Scientist: The target is a head-tail connector protein from Burkholderiaceae: MGRRWMTMPDLVSLVEAKFHLRIDDTFSDSDLAEKITQASDIVVDYVGTAASDGSTPASWDQTTVPPRAKTAVLLVLATLFASREGFDDPLSPGARSVLDRLRPVVFA

The starting nanobody, numbered sequentially rather than by an antibody scheme, is: QVQLQESGGGLVQAGGSLRLSCAVSGITVSLYLMYWYRQAPGKQRELVAIIFRSGSTYYADSAKGRFTISRDNTKNTVYLQMDNLKPEDTAVYYCNARRGPAEYWGQGTQVTVSS

Computed backbone of the complex, before any changes:
């Protein structure tokens, strides 16, 4: 039986995020925590209801998340955190390329 | 058939306000990641705001503090409240919906801010 439909688990820790972004203080912690959740949601949504490795993206957590998905979360997070004018998509081509290996084949 | 229809654009003086609407049919907005984008002539399309399925929101730096994205699930409509408008906000504003591989765009609504 699945859980009630609740907020998604964060796929990276605050410590991992700060290491990736080279942040060494706590001033951005609240903003970063919110953005970790947002980046995790974007990645889980992009992969869909079932990943090609047989896992269920909605059930991923920091320990079960595939390495490719974690990398994509960190890429999306970097985009959301350091946003600039002209920024058009939190899912960069690099993030999409990494995630496409986890998406099931869709037959039309 | 999925349709996203923006409205509420127009001509407004700098410092003024507008509220854009994106009326959606064919999908349920609460199941989608909903975006507002804008594009000025000769410029790249840029992200303005996102409302996540949870209701959490993200804003581009150019929009923070002035724009508010919101959603009314009973009307299946997404809004962009734009306050303290500046001439550099002049653009066509587009609504965008994403879920997995699916992506839908509206036709856009023109916002023109005079100085």
């Amino acid at each position: 039986m699945g859980r009630r439909w609740m907020t998604m688990p964060d796929l990276v820790s605050l410590v991992e995020a700060k290491f990736h972004l080279r942040i060494d203080d706590t001033f951005s912690d609240s903003d970063l925590a919110e953005k970790i959740t947002q980046a995790s949601d974007i990645v889980v949504d992009y992969v869909g209801t079932a990943a090609s490795d047989g896992s269920t993206p909605a059930s991923w957590d920091q320990t079960t998340v595939p390495p490719r998905a974690k990398t994509a979360v960190l890429l999306v997070l970097a985009t959301l955190f350091a946003s600039r004018e002209g920024f058009d998509d939190p899912l960069s081509p690099g993030a999409r390329s990494v995630l496409d290996r986890l998406r099931p084949v869709v037959f039309a | 058939q999925v349709q996203l229809q923006e409205s509420g654009g127009g001509l407004v003086q700098a410092g003024g306000s507008l509220r854009l609407s994106c009326a959606v049919s064919g999908i349920t907005v609460s199941l989608y990641l909903m975006y507002w984008y804008r594009q000025a002539p000769g410029k790249q399309r840029e992200l303005v705001a996102i409302i996540f399925r949870s209701g959490s929101t993200y804003y581009a730096d150019s929009a923070k503090g002035r724009f508010t994205i919101s959603r009314d699930n009973t009307k299946n409509t997404v809004y962009l409240q734009m306050d303290n408008l500046k001439p550099e906000d002049t653009a066509v504003y587009y609504c965008n919906a994403r879920r997995g591989p699916a992506e839908y765009w509206g036709q856009g609504t023109q916002v023109t801010v005079s100085s």

All structures and outcomes here are computed, not measured.

Round 1 is L33D/Y58R. What do these binder residues touch, and what happens?

Colleague: Leu33 rests against target Ile42 and Asp45. Tyr58 contacts target Lys35, Leu80 and Phe87, and hydrogen-bonds to Ser83 and the Leu80 backbone. The predicted effect is strongly negative, with no reliable pose. Charges may suit these partly hydrophobic sites poorly, but neither mutation is isolated.

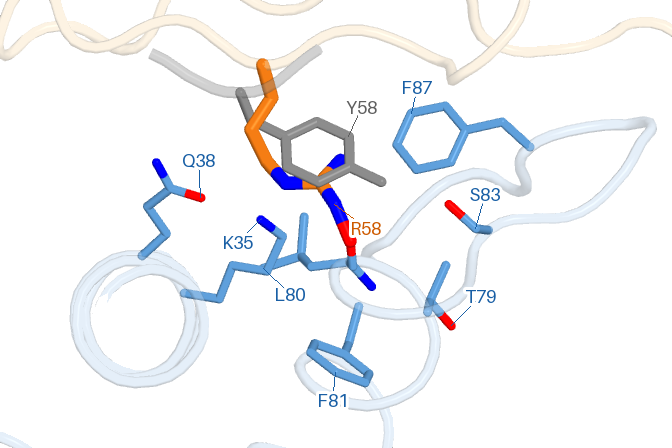
Y58R near target Leu80 and Phe87, with the old side chain gray, the new orange and target residues blue. Only one of the repeated predictions is pictured each time, with dashes for its possible hydrogen bonds; a bond that most other predictions lack is treated as absent in the text.

Scientist: What about Y35E/S56D in round 2?

Colleague: Binder Tyr35 lies against target Pro90, and Ser56 hydrogen-bonds to target Gln38. The predicted effect is very negative, and the binder cannot be placed confidently. The acidic target surface may repel the added carboxylates.

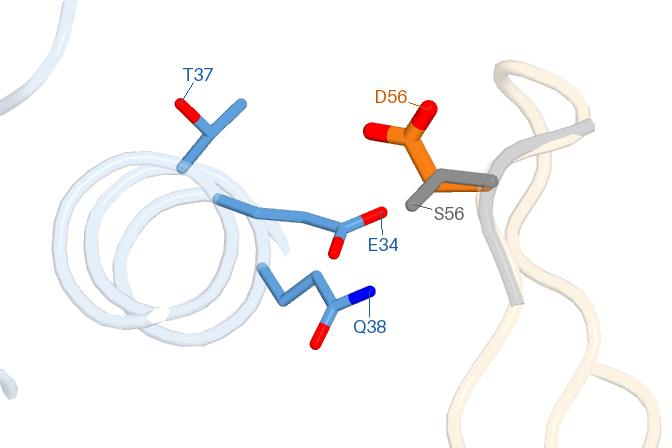
S56D laid onto the earlier pose, near target Glu34 and Gln38.

Scientist: Round 3 is Y58R/R99K. What changes?

Colleague: Tyr58 occupies the target's Leu80 patch, while Arg99 only grazes target Asp45. The pair has a large negative predicted effect. Lys99 still grazes Asp45, but Arg58, touching target Gln38 and Leu80, lacks tyrosine's hydrogen bonds and brings positive charge near target Lys35. That makes Y58R the likelier cause.

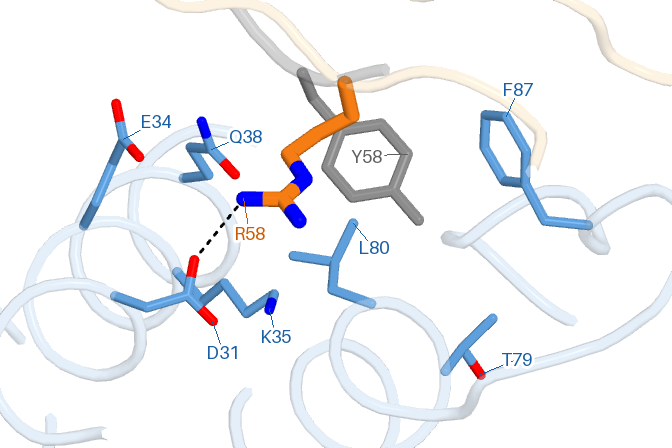
Y58R among target Lys35, Gln38 and Leu80.

Scientist: And L33A/R98Y in round 4?

Colleague: Leu33 covers target Ile42 and Asp45. Arg98 forms a salt bridge with target Asp89, close to the like-charged target Arg96. The predicted effect is strongly negative. No dependable pose emerges, so contacts cannot explain it.

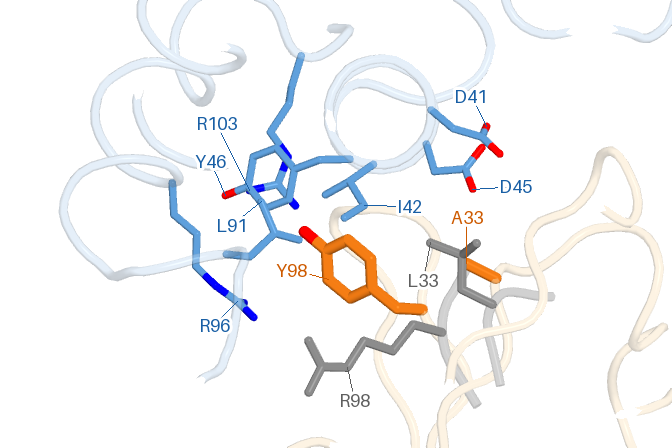
L33A/R98Y near target Asp45, Tyr46 and Arg96.

Scientist: Round 5, S56W, replaces the serine that bonds to target Gln38. How does it fare?

Colleague: Its predicted effect is very negative, leaving the pose uncertain. Tryptophan may be too bulky for this small polar site.

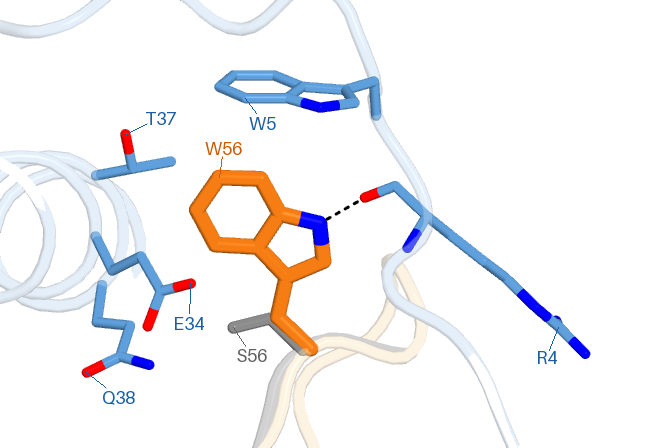
S56W beside target Glu34 and Gln38.

Scientist: And changing that same serine with S56K, in round 6?

Colleague: The predicted effect is negative. Lys56 finds no lasting partner, despite target Glu34 nearby. A long, flexible cation apparently cannot replace serine's short-range hydrogen bond.

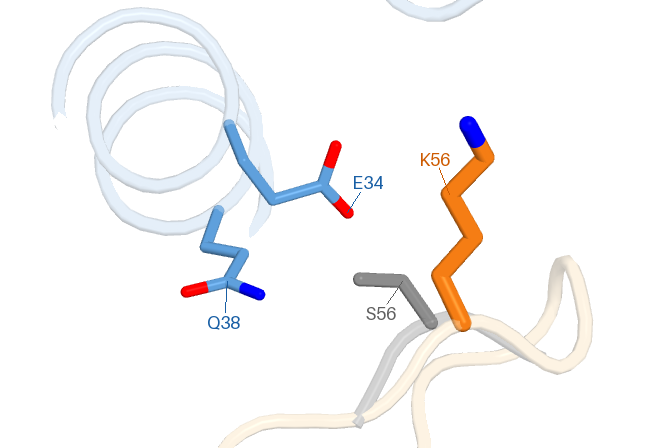
S56K with target Glu34 and Gln38.

Scientist: Round 7 is L33K/Y58V, at the residues facing target Ile42 and Leu80, respectively. What follows?

Colleague: A large negative predicted effect, without a trustworthy pose. Valine lacks tyrosine's ring and hydroxyl, and lysine may fit poorly against Ile42, so either could contribute.

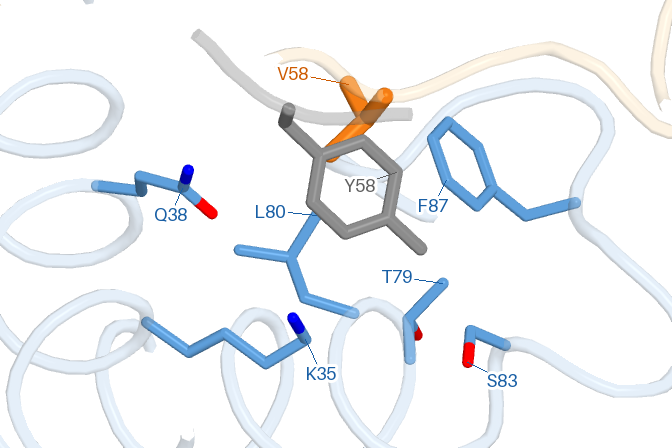
Y58V near target Leu80, Ser83 and Phe87.

Scientist: What does Y32L do in round 8?

Colleague: Tyr32, in the binder's CDR1 loop, has no stable target contact. The predicted effect is positive, making this the running best. Leu32 has no stable contact either, but binder Arg53 gains a backbone hydrogen bond to target Asp41. Binder Glu103 gains a salt bridge with target Arg96, though it also nears the acidic Asp89, and binder Lys64 no longer sits close to target Lys35. The benefit seems indirect, perhaps through loop shape.

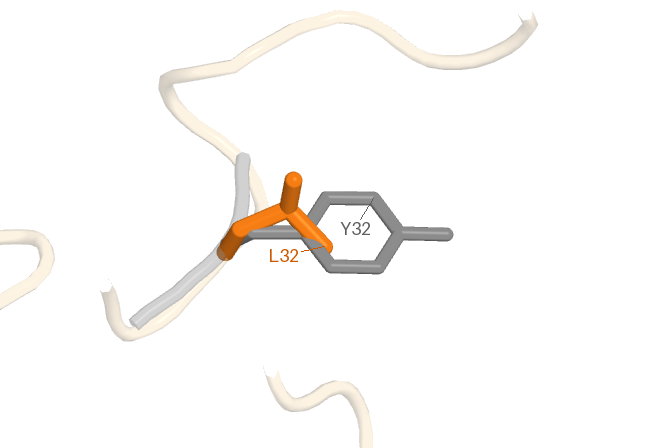
Y32L, with no target residue close enough to draw.

Scientist: Round 9 adds F52Y/R53S to the Y32L design. What do those positions do?

Colleague: In CDR2, Phe52 lies across target Gln38, Asp41 and Ile42, while Arg53 forms salt bridges with target Asp41 and Asp45. The predicted effect is strongly negative, with no clear pose. Losing the charge pairing is a plausible cause, though the added hydroxyl at 52 could also matter.

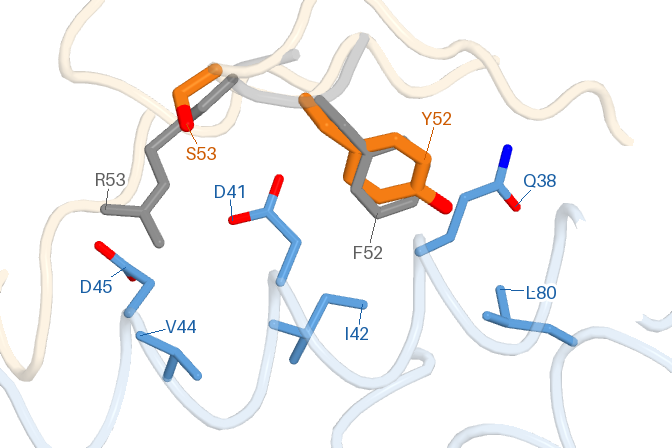
F52Y/R53S laid onto the earlier pose, near target Asp41, Ile42 and Asp45.

Scientist: Round 10, F52N/R99N, changes that phenylalanine and the arginine brushing target Asp45. The result?

Colleague: The predicted effect is very negative, and the binder sits differently. Asn52 hydrogen-bonds to target Asp41 and touches Asp45, while Asn99 has no consistent contact. Losing the ring against target Ile42 may unseat the original pose.

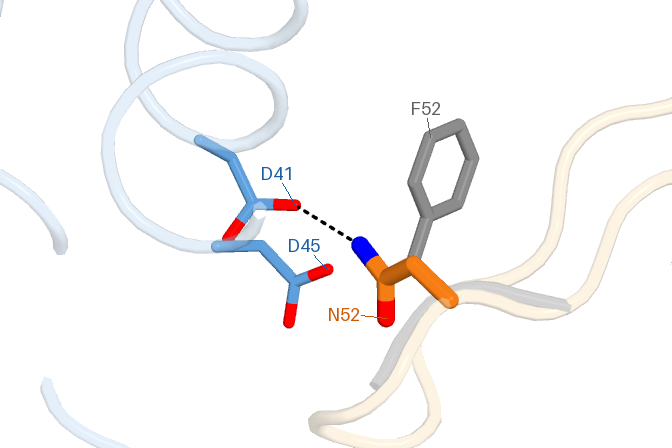
F52N near target Asp41 and Asp45, with the old binder laid onto the new pose.

Scientist: Round 11 is L33A alone, shortening the leucine on target Ile42 and Asp45. How does it compare with the running best?

Colleague: Here the predicted effect is negative. Ala33 hydrogen-bonds through its backbone to Asp45 but does not reach Ile42, and binder Phe52 and Arg53 each lose an interaction with target Asp41. Leucine's bulk probably helps seat this pose.

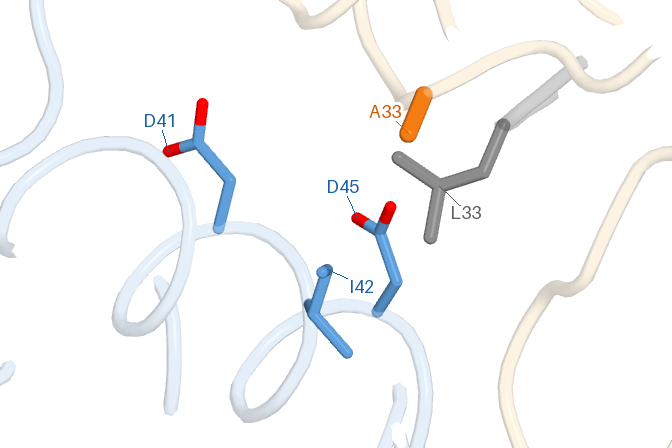
L33A beside target Asp41, Ile42 and Asp45.

Scientist: What about S56G/Y58P in round 12?

Colleague: In the running best, Ser56 bonds to target Glu34 and Gln38, and Tyr58 contacts target Lys35, Leu80 and Phe87. The pair's predicted effect is negative. Gly56 merely skims Gln38, and Pro58 keeps only Phe87. The lost contacts may explain it, and both replacements could also disturb the backbone.

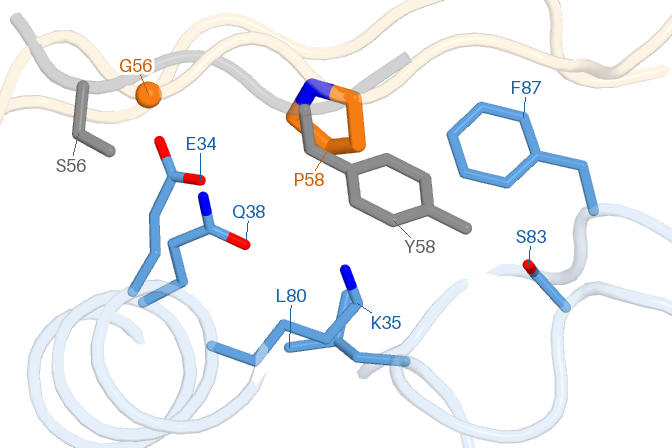
S56G/Y58P near target Gln38, Leu80 and Phe87.

Scientist: And L31A in round 13?

Colleague: Binder Leu31 makes no sustained target contact. The predicted effect is roughly neutral, and the mutation is not kept. Ala31 makes none either, suggesting this side chain matters little to the interface.

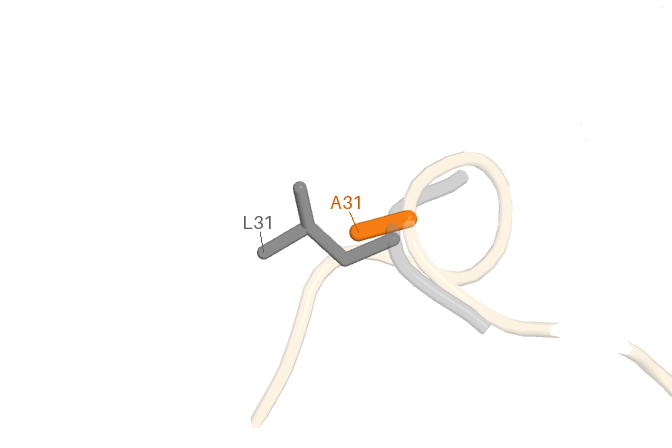
L31A, with no target residue near enough to show.

Scientist: Round 14 is F52R/R53K, at the pair facing target Asp41, Ile42 and Asp45. What happens?

Colleague: The predicted effect is strongly negative, and the pose is unresolved. Positive charge alone seems insufficient for this acidic helix: arginine replaces a hydrophobic ring, and lysine lacks arginine's broad hydrogen-bonding group.

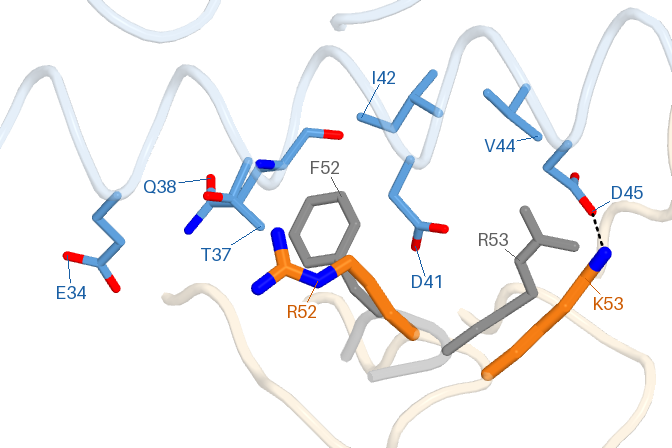
F52R/R53K near target Gln38, Asp41 and Asp45.

Scientist: How about F52I/S54V in round 15?

Colleague: Phe52 spans target Gln38, Asp41 and Ile42, whereas Ser54 hardly reaches Asp41. The predicted effect is negative. The pose shifts, Ile52 retains only Gln38, and Val54 just brushes Gln38 and Asp41. Position 52 may need a flat ring as well as hydrophobicity.

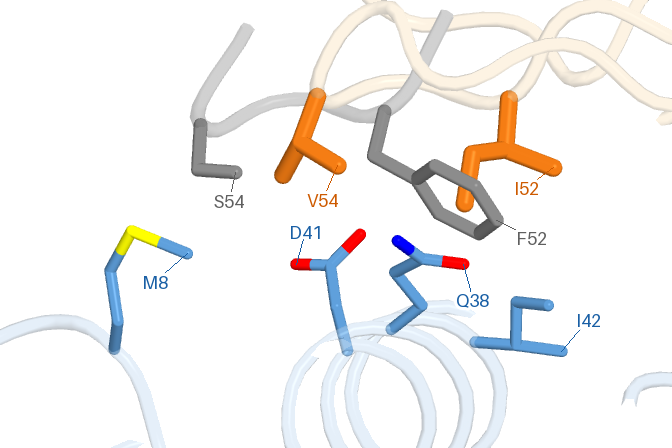
F52I/S54V beside target Gln38, Asp41 and Ile42.

Scientist: Round 16, Y35D, replaces the tyrosine on target Pro90. With what result?

Colleague: A large negative predicted effect. Asp35 has no steady partner, and binder Tyr37 and Arg45 lose their hydrogen bond and salt bridge to target Asp88. As with glutamate in round 2, an acid probably cannot replace a ring beside this acidic loop.

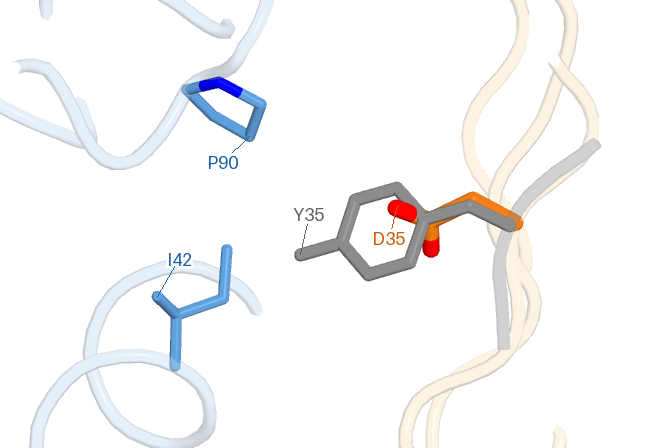
Y35D with target Ile42 and Pro90.

Scientist: Round 17 applies L33A/R98Y to the Y32L design. How does that go?

Colleague: Beforehand, Leu33 touches target Ile42 and Asp45, and Arg98 pairs with target Asp89 near Arg96. The predicted effect is positive, giving a new running best. In a shifted pose, Tyr98 nestles against target Asp45, Tyr46 and Leu91 and hydrogen-bonds to Arg96. The Ala33 backbone bonds to target Asp45, binder Tyr35 moves to target Leu91, and binder Tyr37 to target Asp89.

Since L33A alone was unfavorable, R98Y appears to drive the gain, probably by adding packing and removing repulsion. The same pair fared badly without Y32L in round 4, so its value depends on the surrounding sequence.

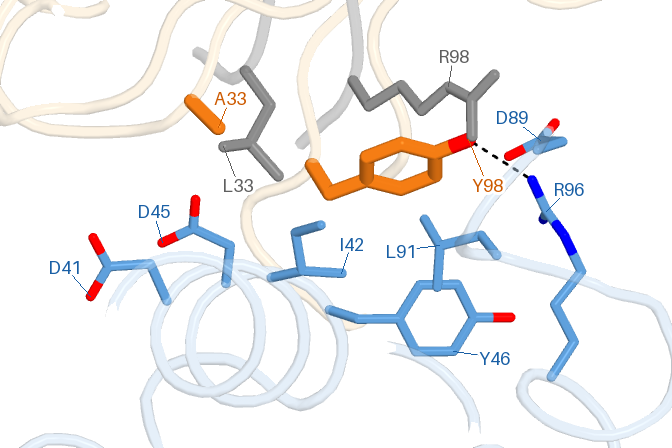
L33A/R98Y among target Asp45, Tyr46, Leu91 and Arg96.

Scientist: Round 18, Y98K, changes that tyrosine lying against target Tyr46 and Leu91. What is the effect?

Colleague: It is predicted to be negative. Lys98 touches only target Asp89, the pose shifts back toward earlier contacts, and binder Ala33 loses its hydrogen bond. With Leu32 and Ala33 in the binder, an aromatic seems to suit this site better than either cation.

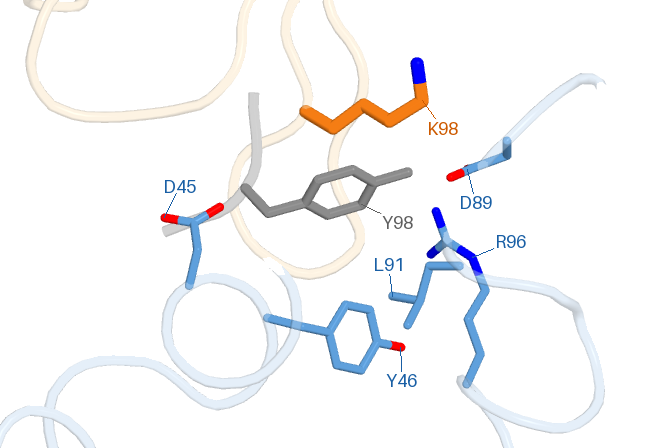
Y98K near target Tyr46, Asp89 and Arg96.

Scientist: And Y58D/P101A in round 19?

Colleague: Tyr58 now contacts target Leu80, Asp88 and Pro90, bonding to Ser83 and the Asp88 backbone. Pro101 touches target Val106 and bonds through its backbone to target Arg103. The predicted effect is strongly negative. Asp58 scarcely reaches target Leu80 and Phe87, whereas Ala101 keeps Val106 and binder Gly100 takes over the Arg103 bond. Losing Tyr58 therefore looks the greater cost.

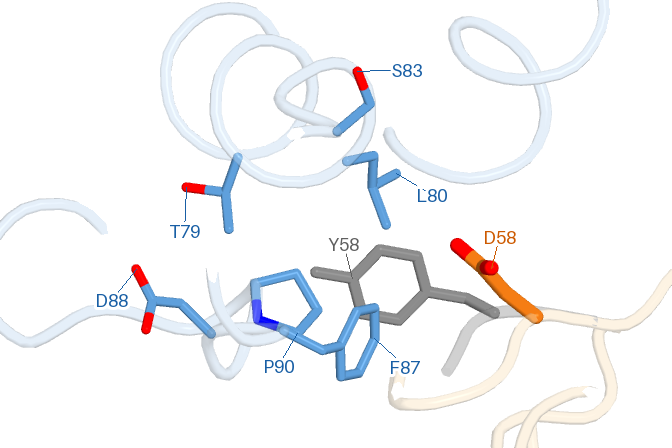
Y58D near target Leu80, Ser83, Asp88 and Pro90.

Scientist: Which design is best overall?

Colleague: The round 17 design, Y32L/L33A/R98Y, whose predicted interface is confident and far better than the starting one: QVQLQESGGGLVQAGGSLRLSCAVSGITVSLLAMYWYRQAPGKQRELVAIIFRSGSTYYADSAKGRFTISRDNTKNTVYLQMDNLKPEDTAVYYCNAYRGPAEYWGQGTQVTVSS

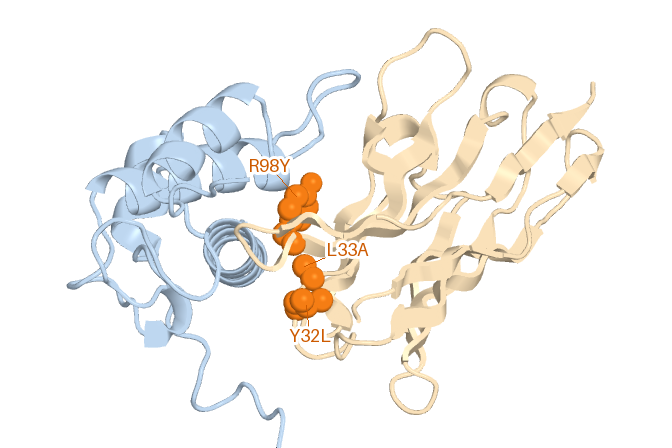
The final complex, with the target pale blue, the binder pale orange and side chains changed from the start as orange spheres.

Scientist: So what does this target want from a binder?

Colleague: The predictions favor aromatic packing supported by well-placed polar groups. Against the target helix bearing Gln38, Asp41, Ile42 and Asp45, they favor the binder's Phe52 for its ring, Arg53 for salt bridges and Ser56 as a small hydrogen-bonding partner. Binder Tyr58 covers target Leu80 and Pro90, while binder Tyr35 and Tyr37 hold the target loop at Leu91 and Asp89. With Leu32 and Ala33 present, binder Tyr98 spans helix and loop and joins binder Glu103 in engaging target Arg96.

They disfavor acids at binder position 35, long or bulky residues at 56, lysine at 98, and shortening Leu33 on its own. Replacing Phe52, Arg53 or Tyr58 also looks costly, although that evidence comes entirely from paired mutations.